# Fitting a nanobody to an aromatic site on a Collinsella toxin

Exposed aromatic rings favor a partner that shields them from water, while exposed backbone and charged groups need polar partners if they are buried. This site on a toxin from Collinsella presents both demands side by side to a nanobody. All structures and binding effects described here are computed, not measured, and may be mistaken.

Target sequence, possibly a single domain of the toxin: MDVEIHPNAKKHLTEKQVLGAWFAVTECIRRESEDEPPRWLAIGWLPDGQSVELVAVELIRGWLIIHALSPVQKKFWQEIERARQRGR

Starting nanobody: EVQLVESGGGLVQPGRSLTLSCAASGFTGTFMIMGWYRQAPGKQRELVAAISGSSTYYADSVKGRFTISRDNAKNSIYLQMNSLRPEDTALYYCAALPFPGVATRYWGQGTQVTVSS

Computed backbone of the complex, before any changes:
């Protein structure tokens, strides 16, 4: 199992929706924090075009999705934009 | 640099099969996500099938007919397309997200699949 979904990531979206959004990710940027293991911020998309914010942790042989919410909230977009500007 | 090269498209009759291939070069790690998208004229590009590790995803319109697979030794993915229908006609693109932290997905040039009697 190389993509796992934490129960917190299924509070508002079904497992199928979360997986679909993950596989349609267009942005994936490391969160600047001291969290261990590191958190990754991602923007995915549902088939109908609605945005999904995702937070994932990289595992040895896969990913654990710990947060998913649709649509992408303003502060999540702002965090992505700040990270992009710092990373070029 | 990372390059994706698709092959296997063509003109086929409804009910027939095709296998698409996508070979990646210029990257020595494991791609985070690889997949197939398609875009028909006048429509938005849609995710058809994808693979991350051993986990797979299929669009509802192709589930049960299409199968994605990966060959890590060849750094390649494949799309087996069975029971093709005219509505599967599209330009099929390979896409890959090599590693988080570089927020750019790589795309191939596309391979045309046309299903017509």
């Amino acid at each position: 199992m190389d993509v796992e979904i934490h129960p917190n990531a299924k509070k508002h979206l079904t497992e199928k929706q979360v997986l679909g959004a993950w596989f349609a990710v267009t942005e994936c940027i490391r969160r600047e924090s001291e969290d261990e293991p590191p958190r990754w911020l991602a923007i995915g998309w549902l088939p109908d075009g609605q945005s999904v914010e995702l937070v994932a942790v990289e595992l040895i042989r896969g990913w654990l999705i710990i947060h998913a919410l649709s649509p992408v909230q303003k502060k999540f977009w702002q965090e992505i934009e700040r990270a992009r500007q710092r990373g070029r | 640099e990372v390059q994706l090269v698709e092959s296997g498209g063509g003109l086929v009759q409804p009910g027939r099969s095709l296998t698409l291939s996508c070979a990646a070069s210029g990257f020595t790690g494991t791609f985070m996500i690889m997949g197939w998208y398609r875009q028909a004229p006048g429509k938005q590009r849609e995710l058809v099938a994808a693979i991350s590790g051993s986990s797979t995803y299929y669009a509802d319109s192709v589930k049960g007919r299409f199968t994605i697979s990966r060959d890590n030794a060849k750094n390649s993915i494949y799309l087996q397309m069975n029971s093709l229908r005219p509505e599967d006609t599209a330009l099929y693109y390979c896409a890959a997200l090599p590693f988080p932290g570089v927020a750019t997905r790589y795309w191939g040039q596309g391979t045309q699949v046309t299903v017509s009697s």

Numbering is sequential along each chain and follows no antibody scheme. Residues belong to the binder unless assigned to the target. Each trial makes replacements in the incumbent, the best design so far.

## CDR3 and CDR2 along the target's strand and helix

Trial 1 makes G101I and R105D in CDR3, and the variant, set against the starting design, is a weaker predicted binder. Gly101 originally shares a backbone hydrogen bond with target Cys28, while Arg105 bonds to the backbone of target Val25 and rests on target Thr26. The variant cannot be placed reliably, so the fate of these contacts is unknown. The start remains the incumbent.

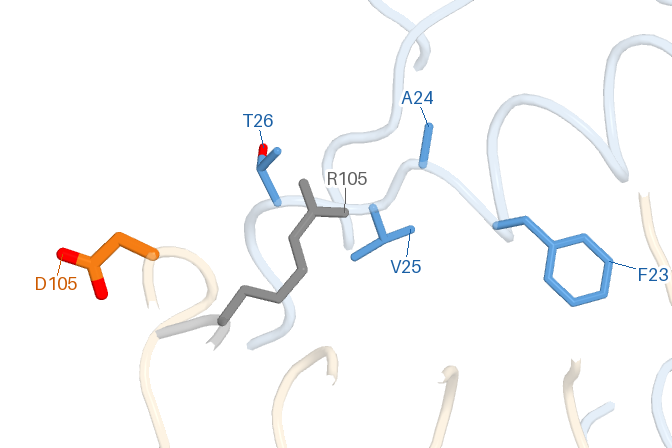
R105D is overlaid on the earlier pose, with the old side chain gray, the new one orange, and target Phe23, Ala24, Val25 and Thr26 blue. Dashes in these pictures mark polar contacts in a single prediction; the text follows the consensus of the predictions, so the two can differ.

In trial 2, S52Q with G101T is thought to leave the nanobody better able to bind. In CDR2, Ser52 meets only target Phe23, whereas the longer Gln52 also reaches target Val3, Trp22 and Trp63, hydrogen bonding to Trp22. Thr101 loses glycine's backbone bond, but nearby Phe99 gains target Trp40 and Trp63. Fuller coverage of the rings plausibly helps, though neither replacement is tested alone. Both carry forward.

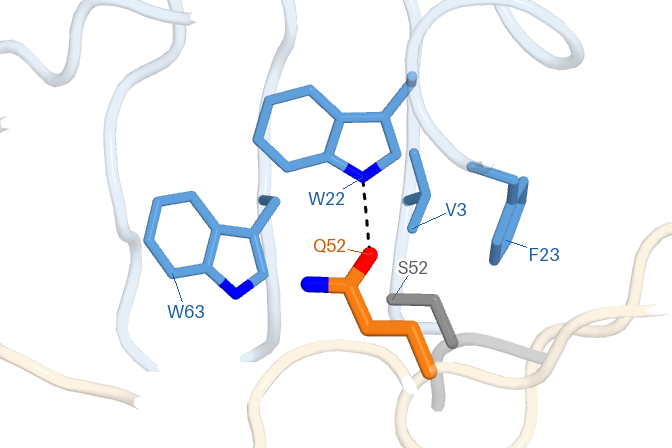
S52Q is shown with target Val3, Trp22, Phe23 and Trp63.

Applied in trial 3, Y57T and F99R are predicted to be strongly detrimental. Tyr57 in CDR2 covers target Leu19, Gly20 and Phe23, of which threonine keeps only Phe23. Arg99 exchanges aromatic packing for a salt bridge with target Glu58. Uncovering the helix may contribute to the loss.

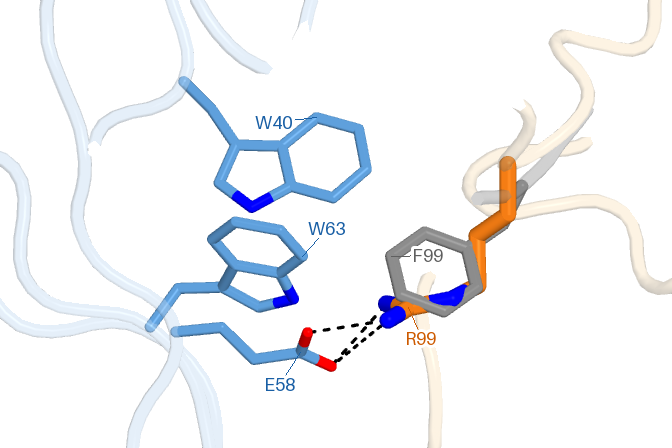
F99R is shown with target Trp40, Glu58 and Trp63.

If trial 4's I33T and G53E were made, binding would probably be compromised. Ile33 in CDR1 lies against target Trp22 and Phe23, while the smaller, more polar threonine only grazes Phe23. Position 53 has no stable contact in either form, which suggests that lost hydrophobic packing matters.

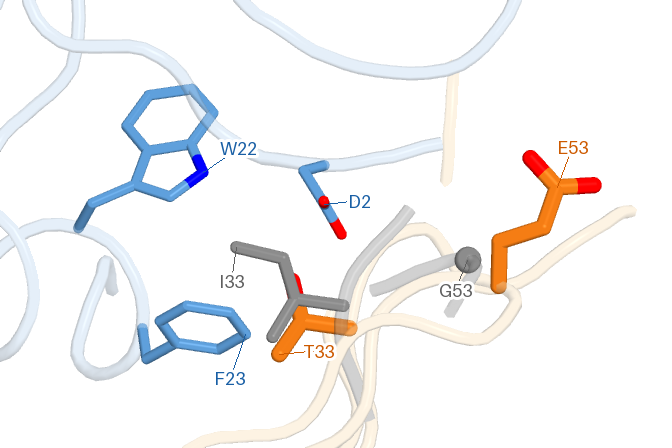
I33T and G53E are shown with target Asp2, Trp22 and Phe23.

Once trial 5 introduces S54D, Y57D, F99M and T101I, the nanobody is expected to bind much more loosely. No reliable pose emerges to explain this. Aspartate could be repelled by target Asp2, which Ser54 hydrogen bonds, and could be costly to bury where Tyr57 covers the helix.

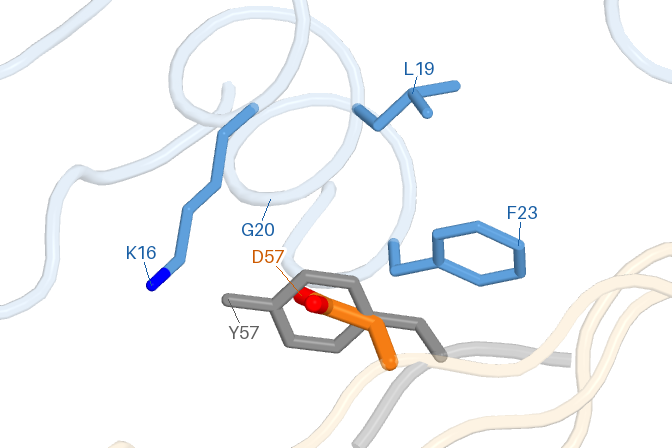
Y57D is shown with target Lys16, Leu19, Gly20 and Phe23.

## CDR3 and its neighbors in CDR2

Trial 6 pairs P100R with T104N, a large improvement in predicted binding over the incumbent. Pro100 rests on target Trp40 and Thr104 hydrogen bonds to target Arg84, whereas both new residues merely brush the target. Elsewhere, Met32 gains packing with target Cys28, and Arg105 with target Thr26. These contacts do not readily explain so large a gain. Both replacements enter the incumbent.

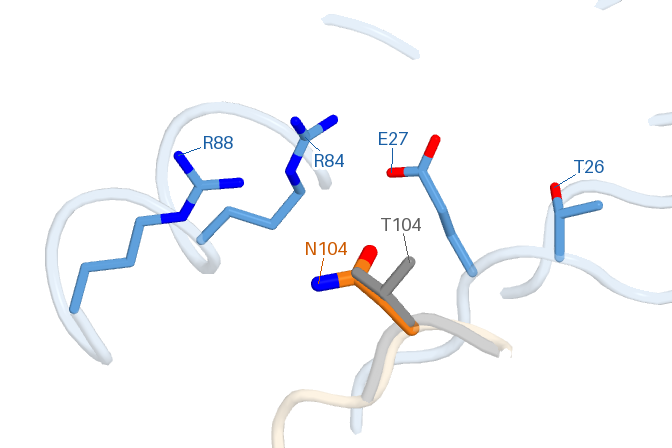
T104N is shown with target Thr26, Glu27, Arg84 and Arg88.

Trial 7's G53N and L97F variant, set against this incumbent, is a far weaker binder in the model. Asn53 meets target Asp2, and Phe97 extends leucine's contact with target Val25 along to Cys28. However, Met32 loses target Cys28 and Trp40, and Gln52 stops packing against target Trp22. The added bulk may displace more useful contacts.

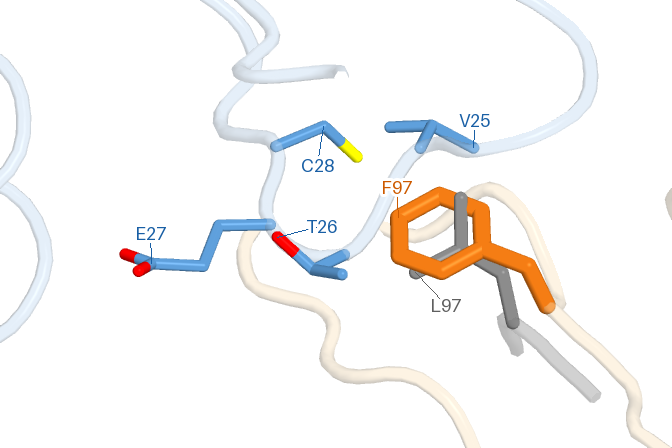
L97F is shown with target Val25, Thr26, Glu27 and Cys28.

In trial 8, A50F with F99N is thought to leave the nanobody far less able to bind. Ala50 already touches target Phe23, so a ring might crowd it, and asparagine may not span the target's Trp40, Glu58 and Trp63 as Phe99 does. Without a dependable pose, both ideas remain conjecture.

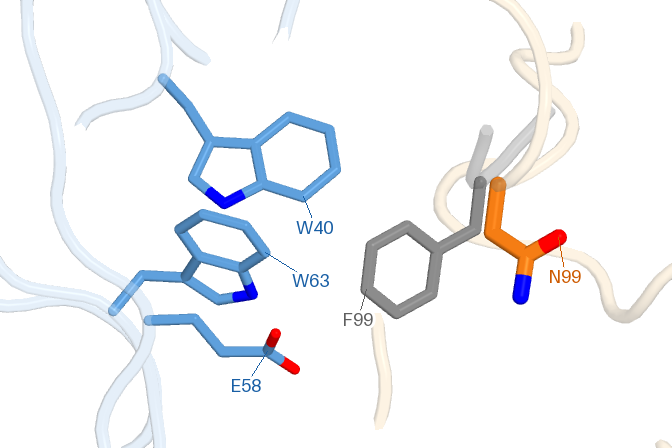
F99N is overlaid on the earlier pose beside target Trp40, Glu58 and Trp63.

## CDR2 at the target's amino terminus

Applied in trial 9, S54N and S55G are predicted to be neutral, and the incumbent stays. Both serines hydrogen bond to target Asp2, and Ser55 also lies against target Val3. The new residues bond to target Asp2 through their backbones, which may explain the tolerance.

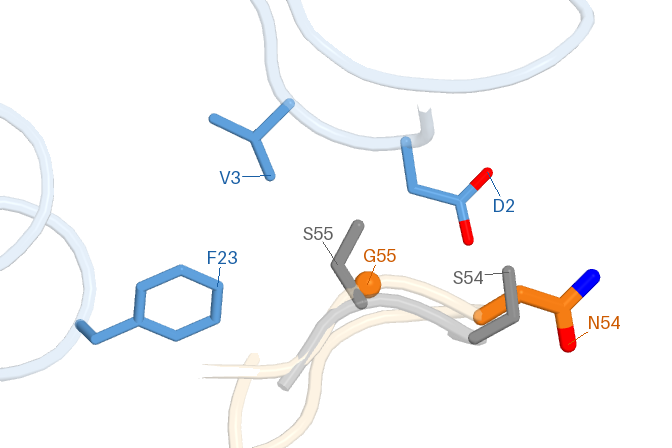
S54N and S55G are shown with target Asp2, Val3 and Phe23.

With trial 10's S55R and R100M, binding would probably suffer. Arg55 reaches beyond serine's partners to target Leu19 and Phe23, while Met100, like arginine, only skims target Cys28 and Trp40. Met32 loses target Cys28, but the contacts offer no clear cause.

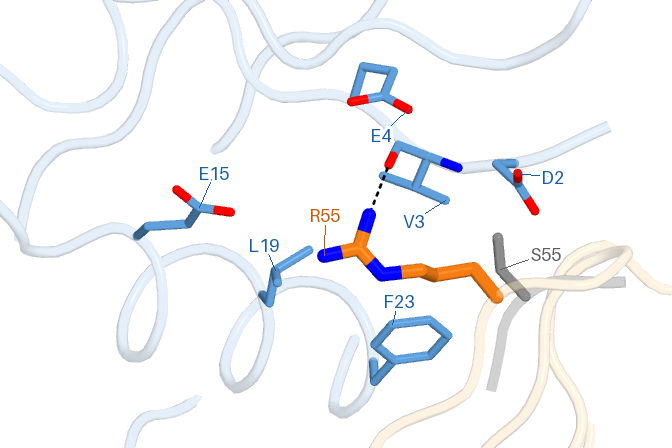
S55R is shown with target Asp2, Val3, Glu4, Glu15, Leu19 and Phe23.

Once trial 11 combines S55R with T56V, the modelled binding is much looser. Arg55 now forms salt bridges with target Glu4 and Glu15, and position 56 still hardly meets target Phe23. Met32 loses target Cys28 and Trp40, and Gln52 loses packing with target Trp22. Surface salt bridges compete with water and may not repay that loss.

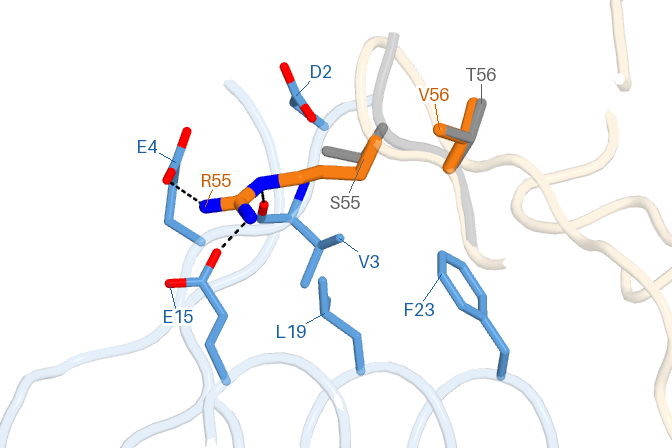
S55R and T56V are shown with target Asp2, Val3, Glu4, Glu15, Leu19 and Phe23, with the old binder overlaid on the new pose.

## The helix face and the strand edge

In terms of predicted binding, trial 12's T56L and A103V are a large step backward. Leu56, like threonine, only grazes target Phe23. Val103 keeps alanine's backbone bond with target Cys28 and adds packing there. The contacts leave this result unexplained.

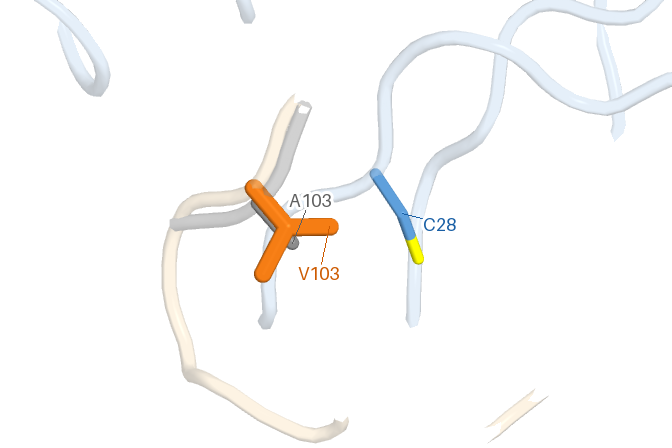
A103V is shown with target Cys28.

Trial 13's Y57F and L97K variant, set against the incumbent, is a far weaker predicted binder. Phe57 preserves tyrosine's helix contacts, but Lys97 gives up leucine's packing on target Val25. Met32 again loses target Cys28 and Trp40, and Gln52 loses target Trp63. A charge at a hydrophobic contact is a plausible cause, though it is not isolated.

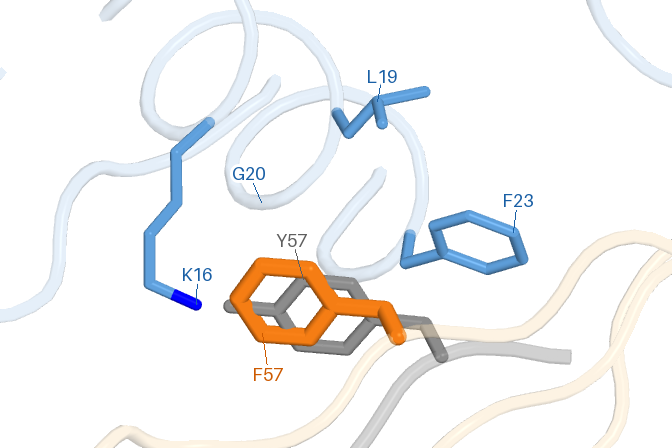
Y57F is shown with target Lys16, Leu19, Gly20 and Phe23.

In trial 14, Y57L, F99R, A103S and N104T are thought to leave the nanobody better able to bind, and all carry forward. Leu57 gives up target Gly20 but holds Leu19 and Phe23. Arg99 loses phenylalanine's contact with target Trp63, keeps Trp40 and forms a salt bridge with Glu58, despite the like charge of target Arg30 nearby. Ser103 retains the backbone bond to target Cys28, and the restored Thr104 hydrogen bonds to target Thr26 and Glu27, which asparagine only brushes.

F99R also appears in the unfavorable trial 3, so its value may depend on its company. Here Leu57 covers more of the helix than Thr57 does there.

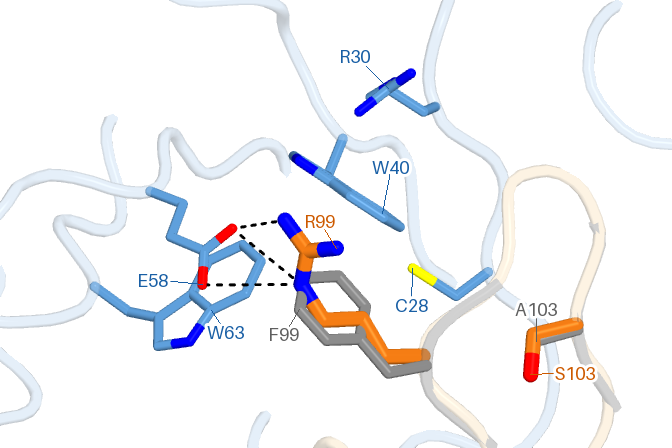
F99R and A103S are shown with target Cys28, Arg30, Trp40, Glu58 and Trp63.

## The tryptophan cluster and its rim

Applied in trial 15, M32W and I51W are predicted to be highly detrimental. The flexible Met32 of CDR1 touches target Trp22, Cys28, Trp40 and Trp63. In the variant, both Trp32 and Ile33 miss target Trp22, and Gln52 loses target Trp63, while position 51 remains marginal. A rigid ring may fit this cluster less well than methionine.

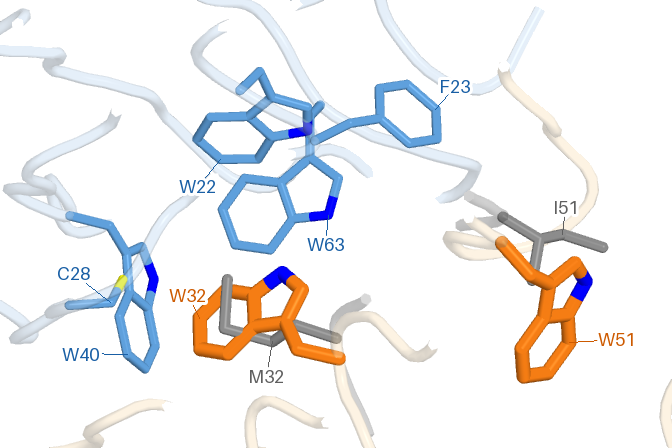
M32W and I51W are shown with target Trp22, Phe23, Cys28, Trp40 and Trp63.

If trial 16's S54Y and T101A were made, binding would probably be about unchanged, so the incumbent stays. Tyr54 trades serine's bonds to target Met1 for packing against target Asp2. Ala101 keeps threonine's backbone bond with target Arg30, an interaction that needs no hydroxyl, and also packs against it.

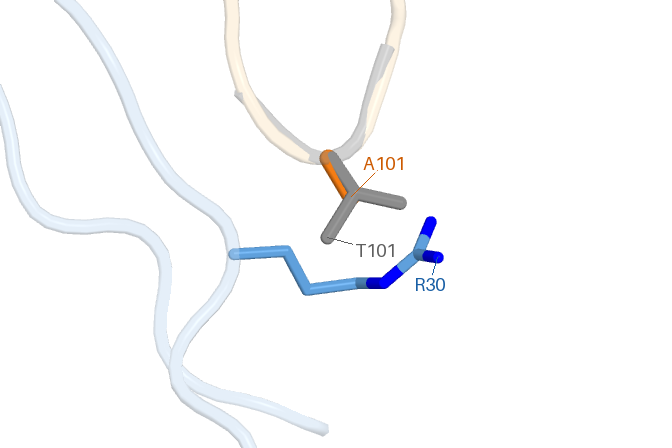
T101A is shown with target Arg30.

Once trial 17 introduces M32F, S54Y, S103F and R105I, the nanobody is expected to bind more loosely. Phe103 and Ile105 preserve the backbone bonds to the target strand, and Phe103 adds packing on target Cys28 and Trp40. Phe32, however, loses those same residues, and Tyr54 loses serine's hydrogen bonds. Poorer fit at position 32 is again possible, but the effects cannot be separated.

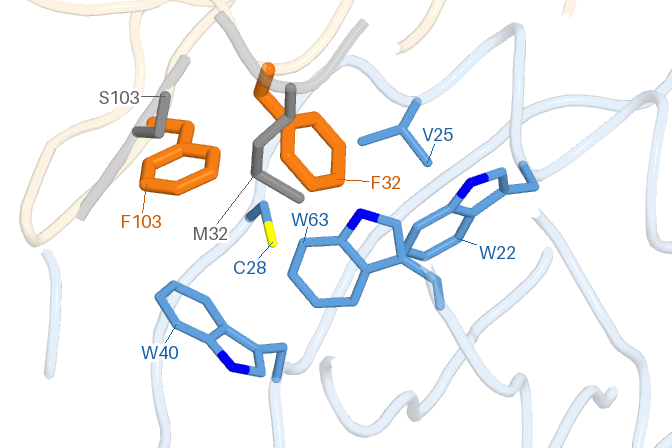
M32F and S103F are shown with target Trp22, Val25, Cys28, Trp40 and Trp63.

## The whole interface

The best design is that of trial 14, which differs from the start by S52Q, Y57L, F99R, P100R, G101T and A103S. Its interface is confidently modelled, and its predicted binding is far better than the start's.

Final nanobody: EVQLVESGGGLVQPGRSLTLSCAASGFTGTFMIMGWYRQAPGKQRELVAAIQGSSTLYADSVKGRFTISRDNAKNSIYLQMNSLRPEDTALYYCAALPRRTVSTRYWGQGTQVTVSS

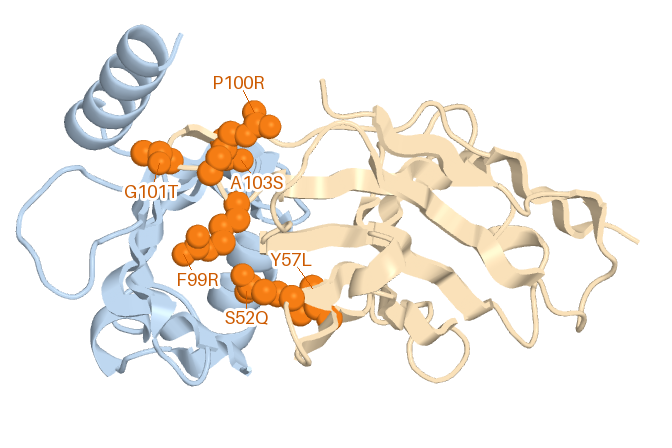
The final complex shows the target in pale blue and the binder in pale orange, with side chains that differ from the start as orange spheres.

The predictions favor a binder that covers the target's aromatic rings with moderately sized or small side chains: flexible Met32, hydrophobic Ile33, compact Ala50, and Gln52, which both packs and hydrogen bonds. Leu57 suits the helix face, Leu97 suits target Val25, and Arg99 can engage target Trp40 and Glu58 together. Arg100 belongs to the favored combination, though its role is unclear.

Around this core, the models favor backbone hydrogen bonds from positions 101, 103 and 105 to the target strand, supported by polar Thr104 and a salt bridge from framework Asp60 to target Lys16. Positions 54, 55 and 101 tolerate some variation. Because the replacements come in groups, the cautions are tentative: the predictions disfavor rings at 32, 50 and 97, lysine at 97, short polar residues at 33 and 57, arginine at 55, aliphatic residues at 56, and isoleucine at 101. Above all, they disfavor new contacts that come at the expense of packing on the target's tryptophans.